The starting design is an antibody Fv modelled against a polyketide cyclase from the Bacteroidota/Chlorobiota group. Its heavy chain sits over a strand of the target and the loop that follows it, while its light chain covers a neighboring patch of loop and helix.

Target sequence: MWTTEVSRKTTATKEQIWKLWADVPNWNVWDAEVETSELFGQFQTGTKGILKPAGGPKTKFEMTECTKFKSFTDRSFLPLCKMDFIHTMTETKDGLEITHKVVMTGFMTFLFSKIIGSKIKSGLPIAVEKLIKIAEKN

Starting design: VH: EVQLVQSGAEVKKPGSSVKVSCKASGYTFTSAFIHWVRQAPGQGLEWIGEIYPDSGFTKYNQKFKDRATLTVDKSTSTAYMELSSLRSEDTAVYYCARRELDDGGKAFDVWGQGTLVTVSS VL: DIQMTQSPSSVSASVGDRVTITCKASQSVYKNLAWYQQKPGKSPKLLIYKGGNLASGVPSRFSDSGSGTDFTLTISSLQPEDFATYFCQQRFLGTYTFGGGTKVEIK

Backbone model:
């Protein structure tokens, strides 16, 4: 199992963040590691989609969890490996805290963590910071 | 050749409904979104909504949410747009358009020829 | 909703002229802008999508620039087949909004 996560506080509201999370076709606005993305249904548990990472092949994904104004998880499928992209917002006394977490599991986790793990780890804080910046302006 | 062929012009009375068809050919119908757009005489383009034929997922412009219904028939590769409670301001040319998923996020790359819907008392 | 303001509403130009059309969004749409050409009695035709990507078969005399709120379509040397109406379109935050159009007419 391989994992990495980032948390950042924001003055944005949960509605401002949710609006950007739910706009799947525009994930590449705040996440430079996404070239294209599309969801084939409502932003809810069970809906399937497709994502092309920057510099990588198209990857199918499924929404494995979606709780409005709280969290969602999209699961991408690689050969003998799956990646969970877990997104959580938590109200705290100091404002809203946004957490993006990636978990790789499966037989080939060591291989895929070596191929793409460094890129995910460096890109995750950049994506969260850009998400927050855009949400605070909208 | 990728084509979207629409049904013919219609004349309707206020308060009635219209259902416009859009038959797709030359590509896998379930692999791309179908969008609906209208253009009133001498005016610009107005987005009505989108449908993903594989799942039947729809999303609508808020202006049309209560009156427009987008459907598909996968067996005939045909998309439909129904607009109810017609008014004179609904007089327009109605277009269907394709949006491919995997082509770098292209906008509407193939358009139907348009269907004139005239609403008159 | 994101409003798209397109200017000018019309332009008179001669073959060979450089034509510039602008589109302004009421808020940033980043690079989520497309341009369409529409000839009288015809459906729109995609020219440019997602900031600088020419659609298949579109001549290189068409280009765009901009990101955020201010966008420009340029025709470097106007040809007879380019007399048409041009529309911008945004797709951000799950909506699609078109500009009001710019009619390019023969002088």
């Amino acid at each position: 199992m391989w994992t990495t996560e980032v948390s950042r506080k924001t003055t944005a509201t949960k509605e401002q963040i949710w609006k950007l999370w739910a706009d799947v076709p525009n994930w590449n606005v705040w996440d430079a590691e996404v070239e294209t993305s599309e969801l084939f249904g409502q932003f809810q548990t069970g809906t399937k989609g497709i994502l092309k990472p920057a510099g990588g092949p198209k990857t199918k994904f499924e929404m494995t969890e979606c709780t409005k104004f709280k969290s969602f998880t999209d699961r991408s499928f690689l050969p003998l490996c799956k990646m969970d992209f877990i997104h959580t917002m938590t109200e705290t006394k100091d404002g809203l805290e946004i957490t993006h977490k990636v978990v790789m599991t499966g037989f080939m986790t060591f291989l895929f963590s070596k191929i793409i793990g460094s890129k995910i780890k460096s890109g995750l804080p950049i994506a969260v910071e850009k998400l927050i910046k855009i949400a605070e302006k909208n | 050749e990728v084509q979207l062929v629409q049904s013919g012009a219609e004349v309707k009375k206020p308060g009635s409904s219209v259902k416009v068809s859009c038959k797709a050919s030359g590509y896998t119908f379930t692999s791309a979104f179908i969008h609906w757009v209208r253009q009133a005489p001498g005016q610009g383009l107005e987005w009505i909504g989108e449908i993903y034929p594989d799942s039947g997922f729809t999303k609508y412009n808020q202006k049309f949410k209560d009156r427009a219904t987008l459907t598909v028939d996968k067996s005939t590769s045909t998309a439909y747009m129904e607009l109810s409670s017609l008014r004179s301001e609904d007089t327009a040319v109605y277009y269907c358009a394709r949006r491919e998923l995997d082509d770098g996020g292209k906008a509407f790359d193939v358009w139907g020829q348009g269907t004139l819907v005239t609403v008159s008392s | 909703d994101i409003q798209m303001t397109q200017s000018p509403s019309s332009v008179s130009a001669s073959v060979g002229d450089r034509v510039t059309i602008t589109c302004k969004a009421s808020q940033s749409v980043y690079k989520n802008l497309a341009w369409y050409q529409q000839k009288p009695g015809k459906s729109p035709k995609l020219l440019i999508y997602k900031g600088g990507n020419l659609a298949s078969g579109v001549p290189s005399r068409f280009s765009d620039s901009g990101s955020g709120t201010d966008f420009t379509l340029t025709i470097s040397s106007l040809q007879p087949e380019d007399f048409a109406t041009y529309f911008c379109q945004q797709r951000f935050l799950g909506t699609y909004t078109f500009g009001g159009g710019t009619k390019v007419e023969i002088k």

Residues are numbered sequentially along each chain, not by an antibody scheme, and those without a chain label belong to the target. The heavy-chain loops gather around E38, F40, G41 and Q42, with an additional salt bridge to K58. The light-chain loops meet K19, D23, P25, N26, V29 and I134. All structures and effects on binding described here come from a predictive model, and none was measured at the bench. Each trial is compared with the parent sequence, the best design up to that point.

Trial 1 makes the heavy-chain substitution R99K in CDR-H3, where the arginine forms a salt bridge with E38 on the target's strand. The change is expected to help, and it enters the parent sequence. Lysine keeps the salt bridge. Nearby, heavy-chain F33 gains contact with F40, while heavy-chain S55 loses its hydrogen bond to the F40 backbone. Since the charge pairing is unchanged, the benefit may come from how the neighbors settle.

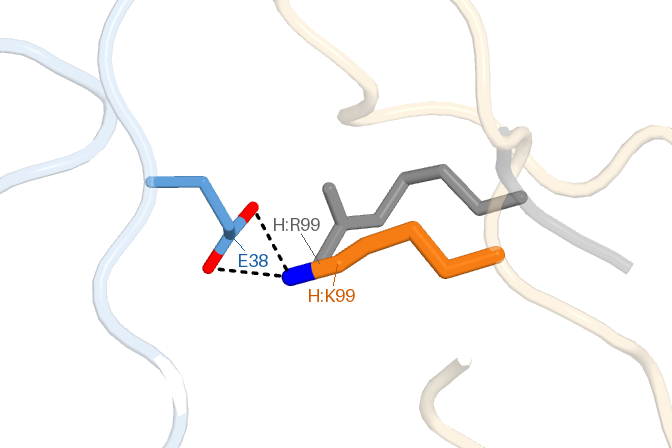
Heavy-chain R99K beside E38, with the old side chain in gray, the new one in orange and the target in blue. Dashes in these pictures mark polar contacts in a single prediction; the text counts only contacts that most of the models share.

Trial 2 tests heavy-chain F33M in CDR-H1, replacing a ring that rests against E38 and F40. This is computed to be unfavorable, and the phenylalanine stays. Methionine finds no stable contact with the target, which suggests that a flexible chain cannot stand in for the flat aromatic surface.

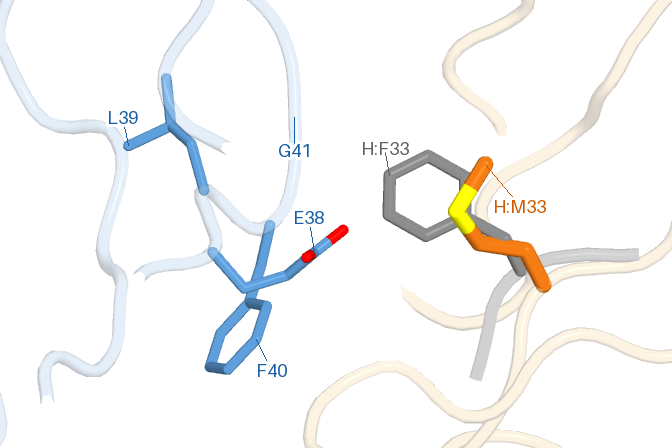
Heavy-chain F33M with target residues E38, L39, F40 and G41.

Trial 3 turns to CDR-L3 with light-chain R91L. The arginine hydrogen-bonds to N26 through its own backbone. The substitution is expected to hurt badly and is dropped. The variant cannot be placed on the target with confidence. Leucine could in principle make the same backbone bond, so the loss of a long, positive side chain is a plausible cause.

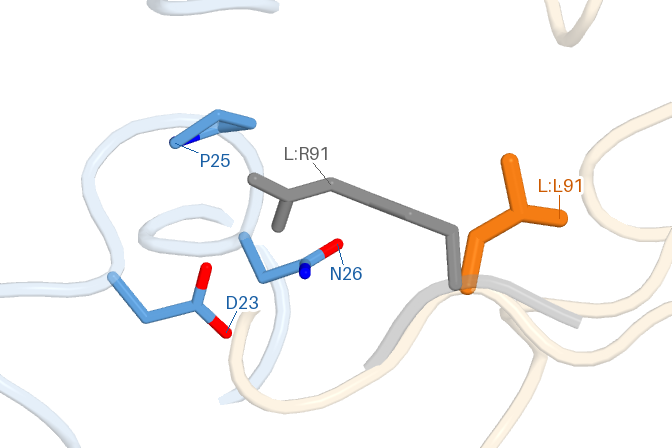
Light-chain R91L with target residues D23, P25 and N26.

In trial 4, light-chain F92L replaces the next residue in that loop, a ring lying against N26 and V29. The result is computed to be strongly unfavorable, leaving the parent sequence as it is. Leucine only grazes D23 and N26, and the Fv shifts, bringing heavy-chain L101 to T36 and I50 and taking heavy-chain F57 off Q42. The larger ring probably helps seat the whole binder.

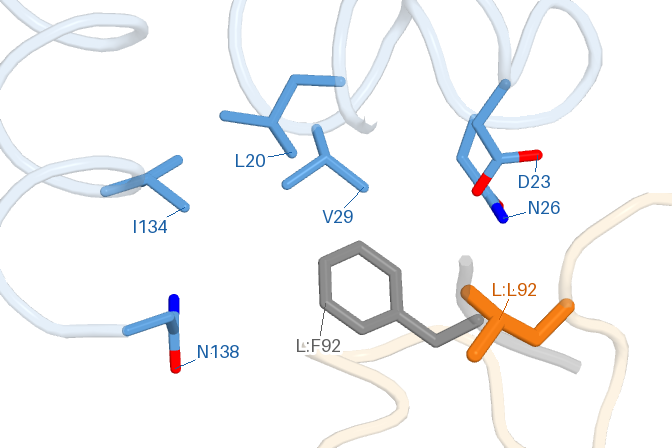
Light-chain F92L among target residues including L20, D23, N26 and V29.

Trial 5 introduces heavy-chain F57H in CDR-H2, where phenylalanine lies across the target loop at G41 and Q42. It is expected to hurt and is not kept. Histidine retains both contacts and adds a hydrogen bond to the Q42 backbone, but heavy-chain F33 loses touch with F40. That lost packing, or the cost of taking a polar ring out of water, may outweigh the new bond.

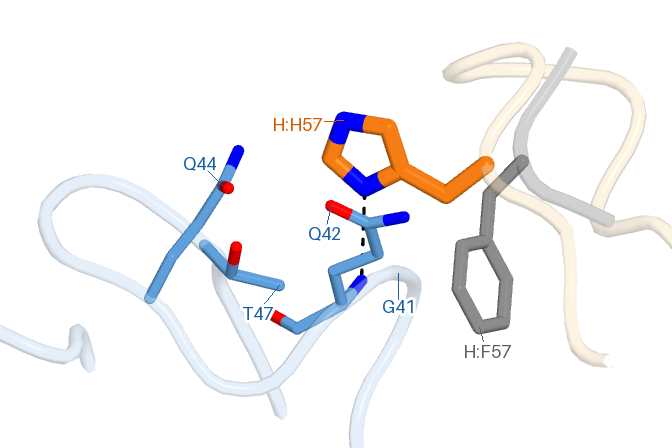
Heavy-chain F57H with target residues G41, Q42, Q44 and T47.

Trial 6 is light-chain Y30E in CDR-L1. The tyrosine covers V29 and I134, two hydrophobic residues on target helices. The substitution is computed to be unfavorable, so tyrosine remains. Glutamate reaches only V29, and light-chain N32 loses its hydrogen bond to N26. New contacts from light-chain F92 to L20 and I134, and from heavy-chain K106 to N26, do not compensate. A short, charged side chain is likely a poor cover for this nonpolar patch.

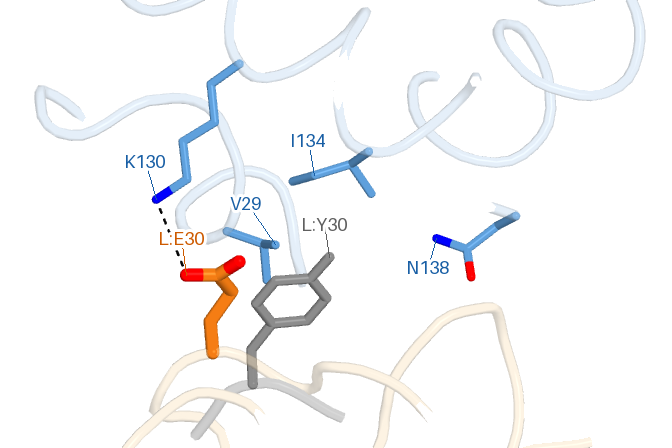
Light-chain Y30E with target residues V29, K130, I134 and N138.

Heavy-chain Y52M, in trial 7, changes a CDR-H2 residue that leans on F40. It is expected to hurt and is set aside. Methionine hardly reaches F40, and heavy-chain F33 comes away from it too, although light-chain K50 gains a hydrogen bond to the E35 backbone and light-chain F92 meets L20. Together with trial 2, this suggests that F40 is better held by rings than by flexible chains.

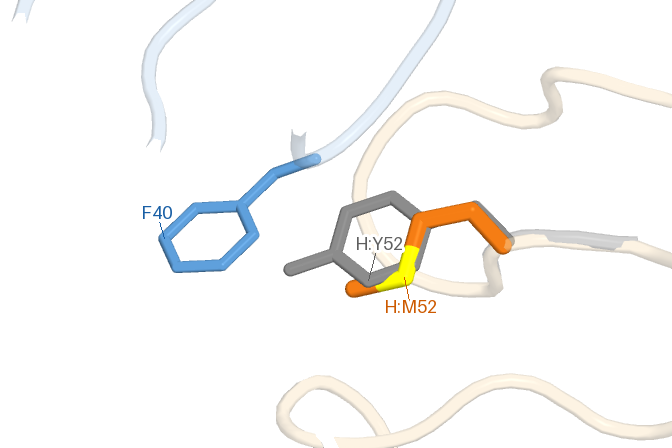
Heavy-chain Y52M beside target residue F40.

Trial 8 makes heavy-chain F57I, again replacing the ring over G41 and Q42. It is computed to be highly unfavorable and is not carried forward. No reliable pose emerges, so there are no contacts to explain the result. One possibility is that isoleucine, which branches right next to the backbone, fits poorly where the two loops meet.

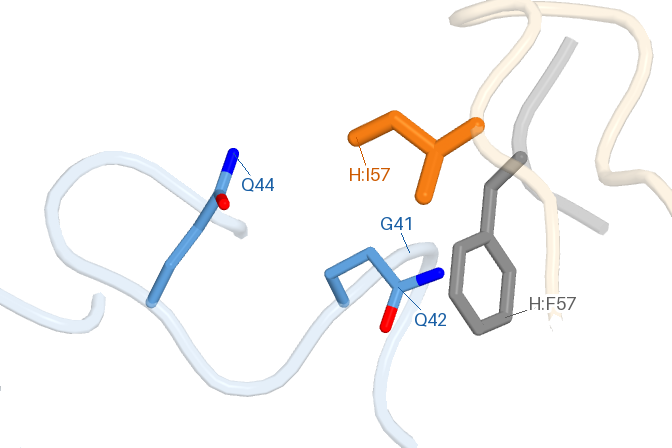
Heavy-chain F57I with target residues G41, Q42 and Q44.

Trial 9 makes heavy-chain F57G, removing the same side chain from G41 and Q42 altogether. This is expected to help, and glycine joins the parent sequence. The glycine itself only brushes F40 and G41, but the backbone of heavy-chain T58 now hydrogen-bonds to Q42, and that of light-chain G94 to D23. The likely explanation is that less bulk, or more backbone freedom, lets the Fv settle in a way that phenylalanine, histidine and isoleucine do not allow.

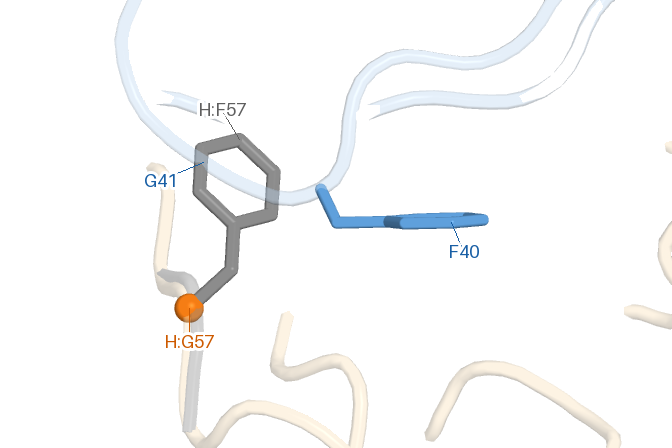
Heavy-chain F57G near target residues F40 and G41, with the old binder laid onto the new pose.

Trial 10 applies heavy-chain K99R, putting arginine back where lysine pairs with E38. The exchange is computed to be roughly neutral, and lysine stays. Arginine forms the same salt bridge. Either positive residue seems to serve in this background, so the advantage seen in trial 1 apparently depends on the surrounding sequence.

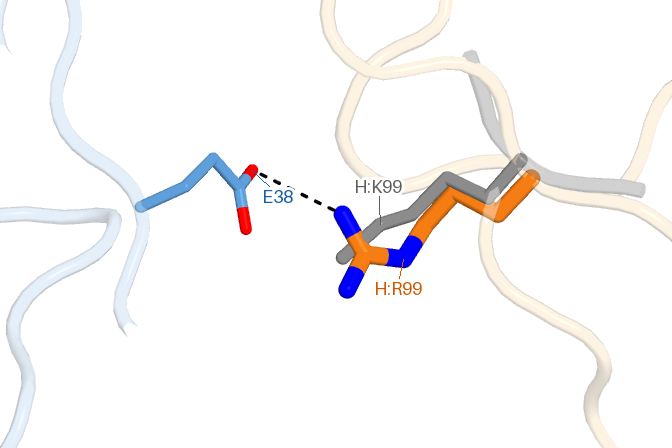
Heavy-chain K99R beside target residue E38.

Trial 11 combines heavy-chain G57M + light-chain L93K. The glycine lies lightly against F40 and G41, while the CDR-L3 leucine nestles against K19 and L20 on a helix and hydrogen-bonds to D23 through its backbone. The pair is expected to hurt severely, and neither substitution is kept. The model finds no dependable placement for this variant. Methionine restores bulk where removing it was favorable, and lysine puts a positive charge near K19 in place of hydrophobic packing. Either could be responsible, and this trial cannot separate them.

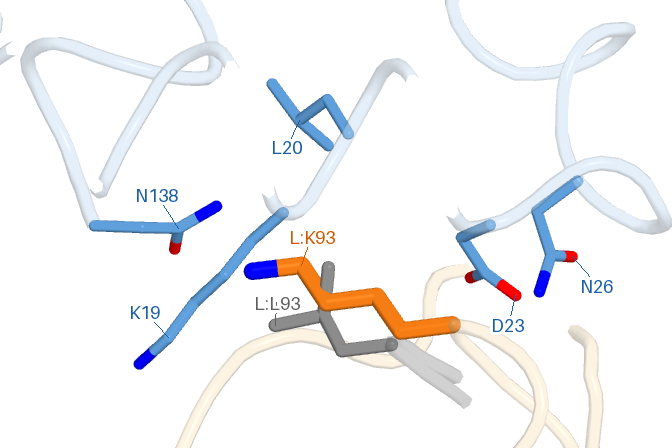
Light-chain L93K near target residues including K19, L20 and D23, with the variant laid onto the earlier design's pose.

Trial 12 tests light-chain R91K. In the current parent sequence, the arginine forms a salt bridge with D23, rests on P25 and keeps its backbone bond to N26. Little change in binding is expected, and arginine is retained. Lysine holds only the backbone bond, so the D23 and P25 contacts appear dispensable. Set against the leucine of trial 3, this points to a preference for a long, positive side chain, though the contacts do not show why.

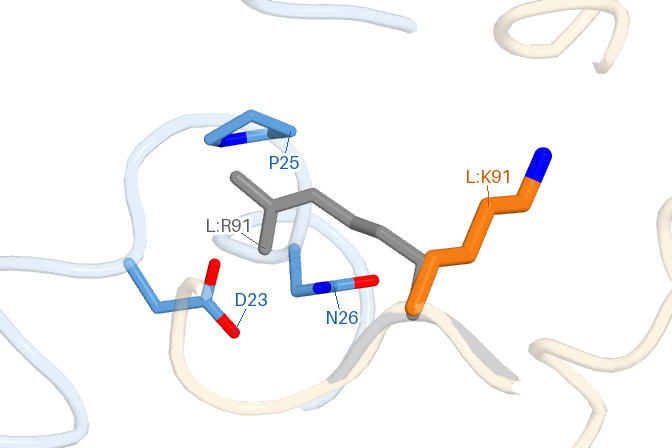
Light-chain R91K with target residues D23, P25 and N26.

In trial 13, heavy-chain Y52F removes the hydroxyl from the ring that meets F40. The effect is computed to be about neutral, and the parent sequence keeps tyrosine. Phenylalanine makes the same contact. Given the methionine result in trial 7, the ring seems to matter here and the hydroxyl very little.

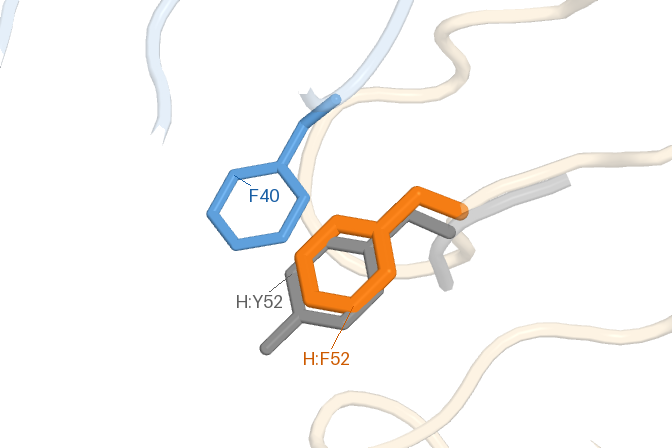
Heavy-chain Y52F beside target residue F40.

Trial 14 pairs heavy-chain S55N + light-chain N32R. The CDR-H2 serine is only just in contact with F40, and the CDR-L1 asparagine hydrogen-bonds to N26. Together the substitutions are computed to be favorable, and both are carried forward. Heavy-chain N55 hydrogen-bonds to the F40 backbone. Light-chain R32 hydrogen-bonds to N26 and N28 while lying against N26 and V29. In exchange, heavy-chain F33 leaves E38, and heavy-chain K106 loses its packing and hydrogen bond at P25. Longer polar side chains plausibly reach partners that the shorter ones miss, but neither substitution can be credited alone.

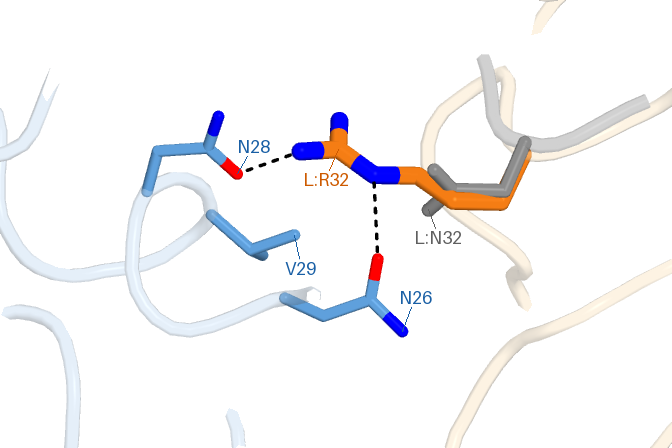
Light-chain N32R with target residues N26, N28 and V29.

The best design of the series is the one from trial 14, carrying heavy-chain S55N + F57G + R99K and light-chain N32R. It is computed to be far more favorable than the starting design, and its interface is predicted with confidence.

Final design: VH: EVQLVQSGAEVKKPGSSVKVSCKASGYTFTSAFIHWVRQAPGQGLEWIGEIYPDNGGTKYNQKFKDRATLTVDKSTSTAYMELSSLRSEDTAVYYCARKELDDGGKAFDVWGQGTLVTVSS VL: DIQMTQSPSSVSASVGDRVTITCKASQSVYKRLAWYQQKPGKSPKLLIYKGGNLASGVPSRFSDSGSGTDFTLTISSLQPEDFATYFCQQRFLGTYTFGGGTKVEIK

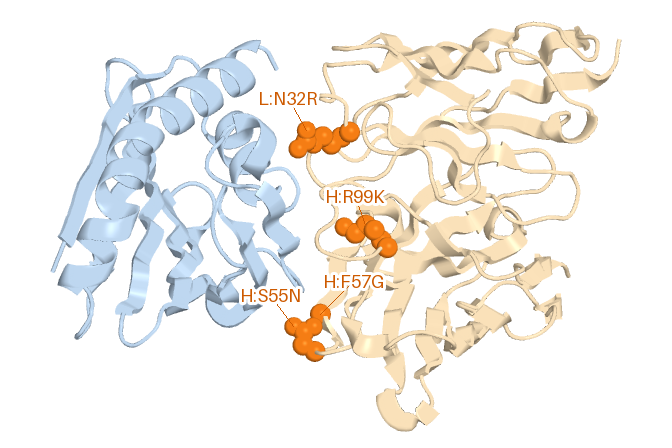
The whole final complex, with the target in pale blue, the binder in pale orange and the side chains that differ from the start as orange spheres.

Along the target's strand and the loop after it, the predictions favor aromatic rings at heavy-chain positions 33 and 52 against F40, and either lysine or arginine at heavy-chain 99 opposite E38. Heavy-chain L101 touches both of those target residues, though no trial varies it. Glycine is the preferred residue among those tried at heavy-chain 57, where it appears to let the neighboring backbone reach Q42.

On the helical side, the predictions favor rings at light-chain 30 and 92 over V29, I134 and L20, and a long, positive side chain at light-chain 91. Light-chain L93 supplies packing against K19 and L20, and the CDR-L3 backbone bonds to D23 and N26. Asparagine at heavy-chain 55 and arginine at light-chain 32 are favored as a pair, bonding to the F40 backbone and to N26 and N28, respectively. The changes predicted to weaken binding are trading those four rings for the aliphatic or acidic residues tried, placing leucine at light-chain 91, and putting bulk at heavy-chain 57, especially isoleucine, or methionine together with lysine at light-chain 93.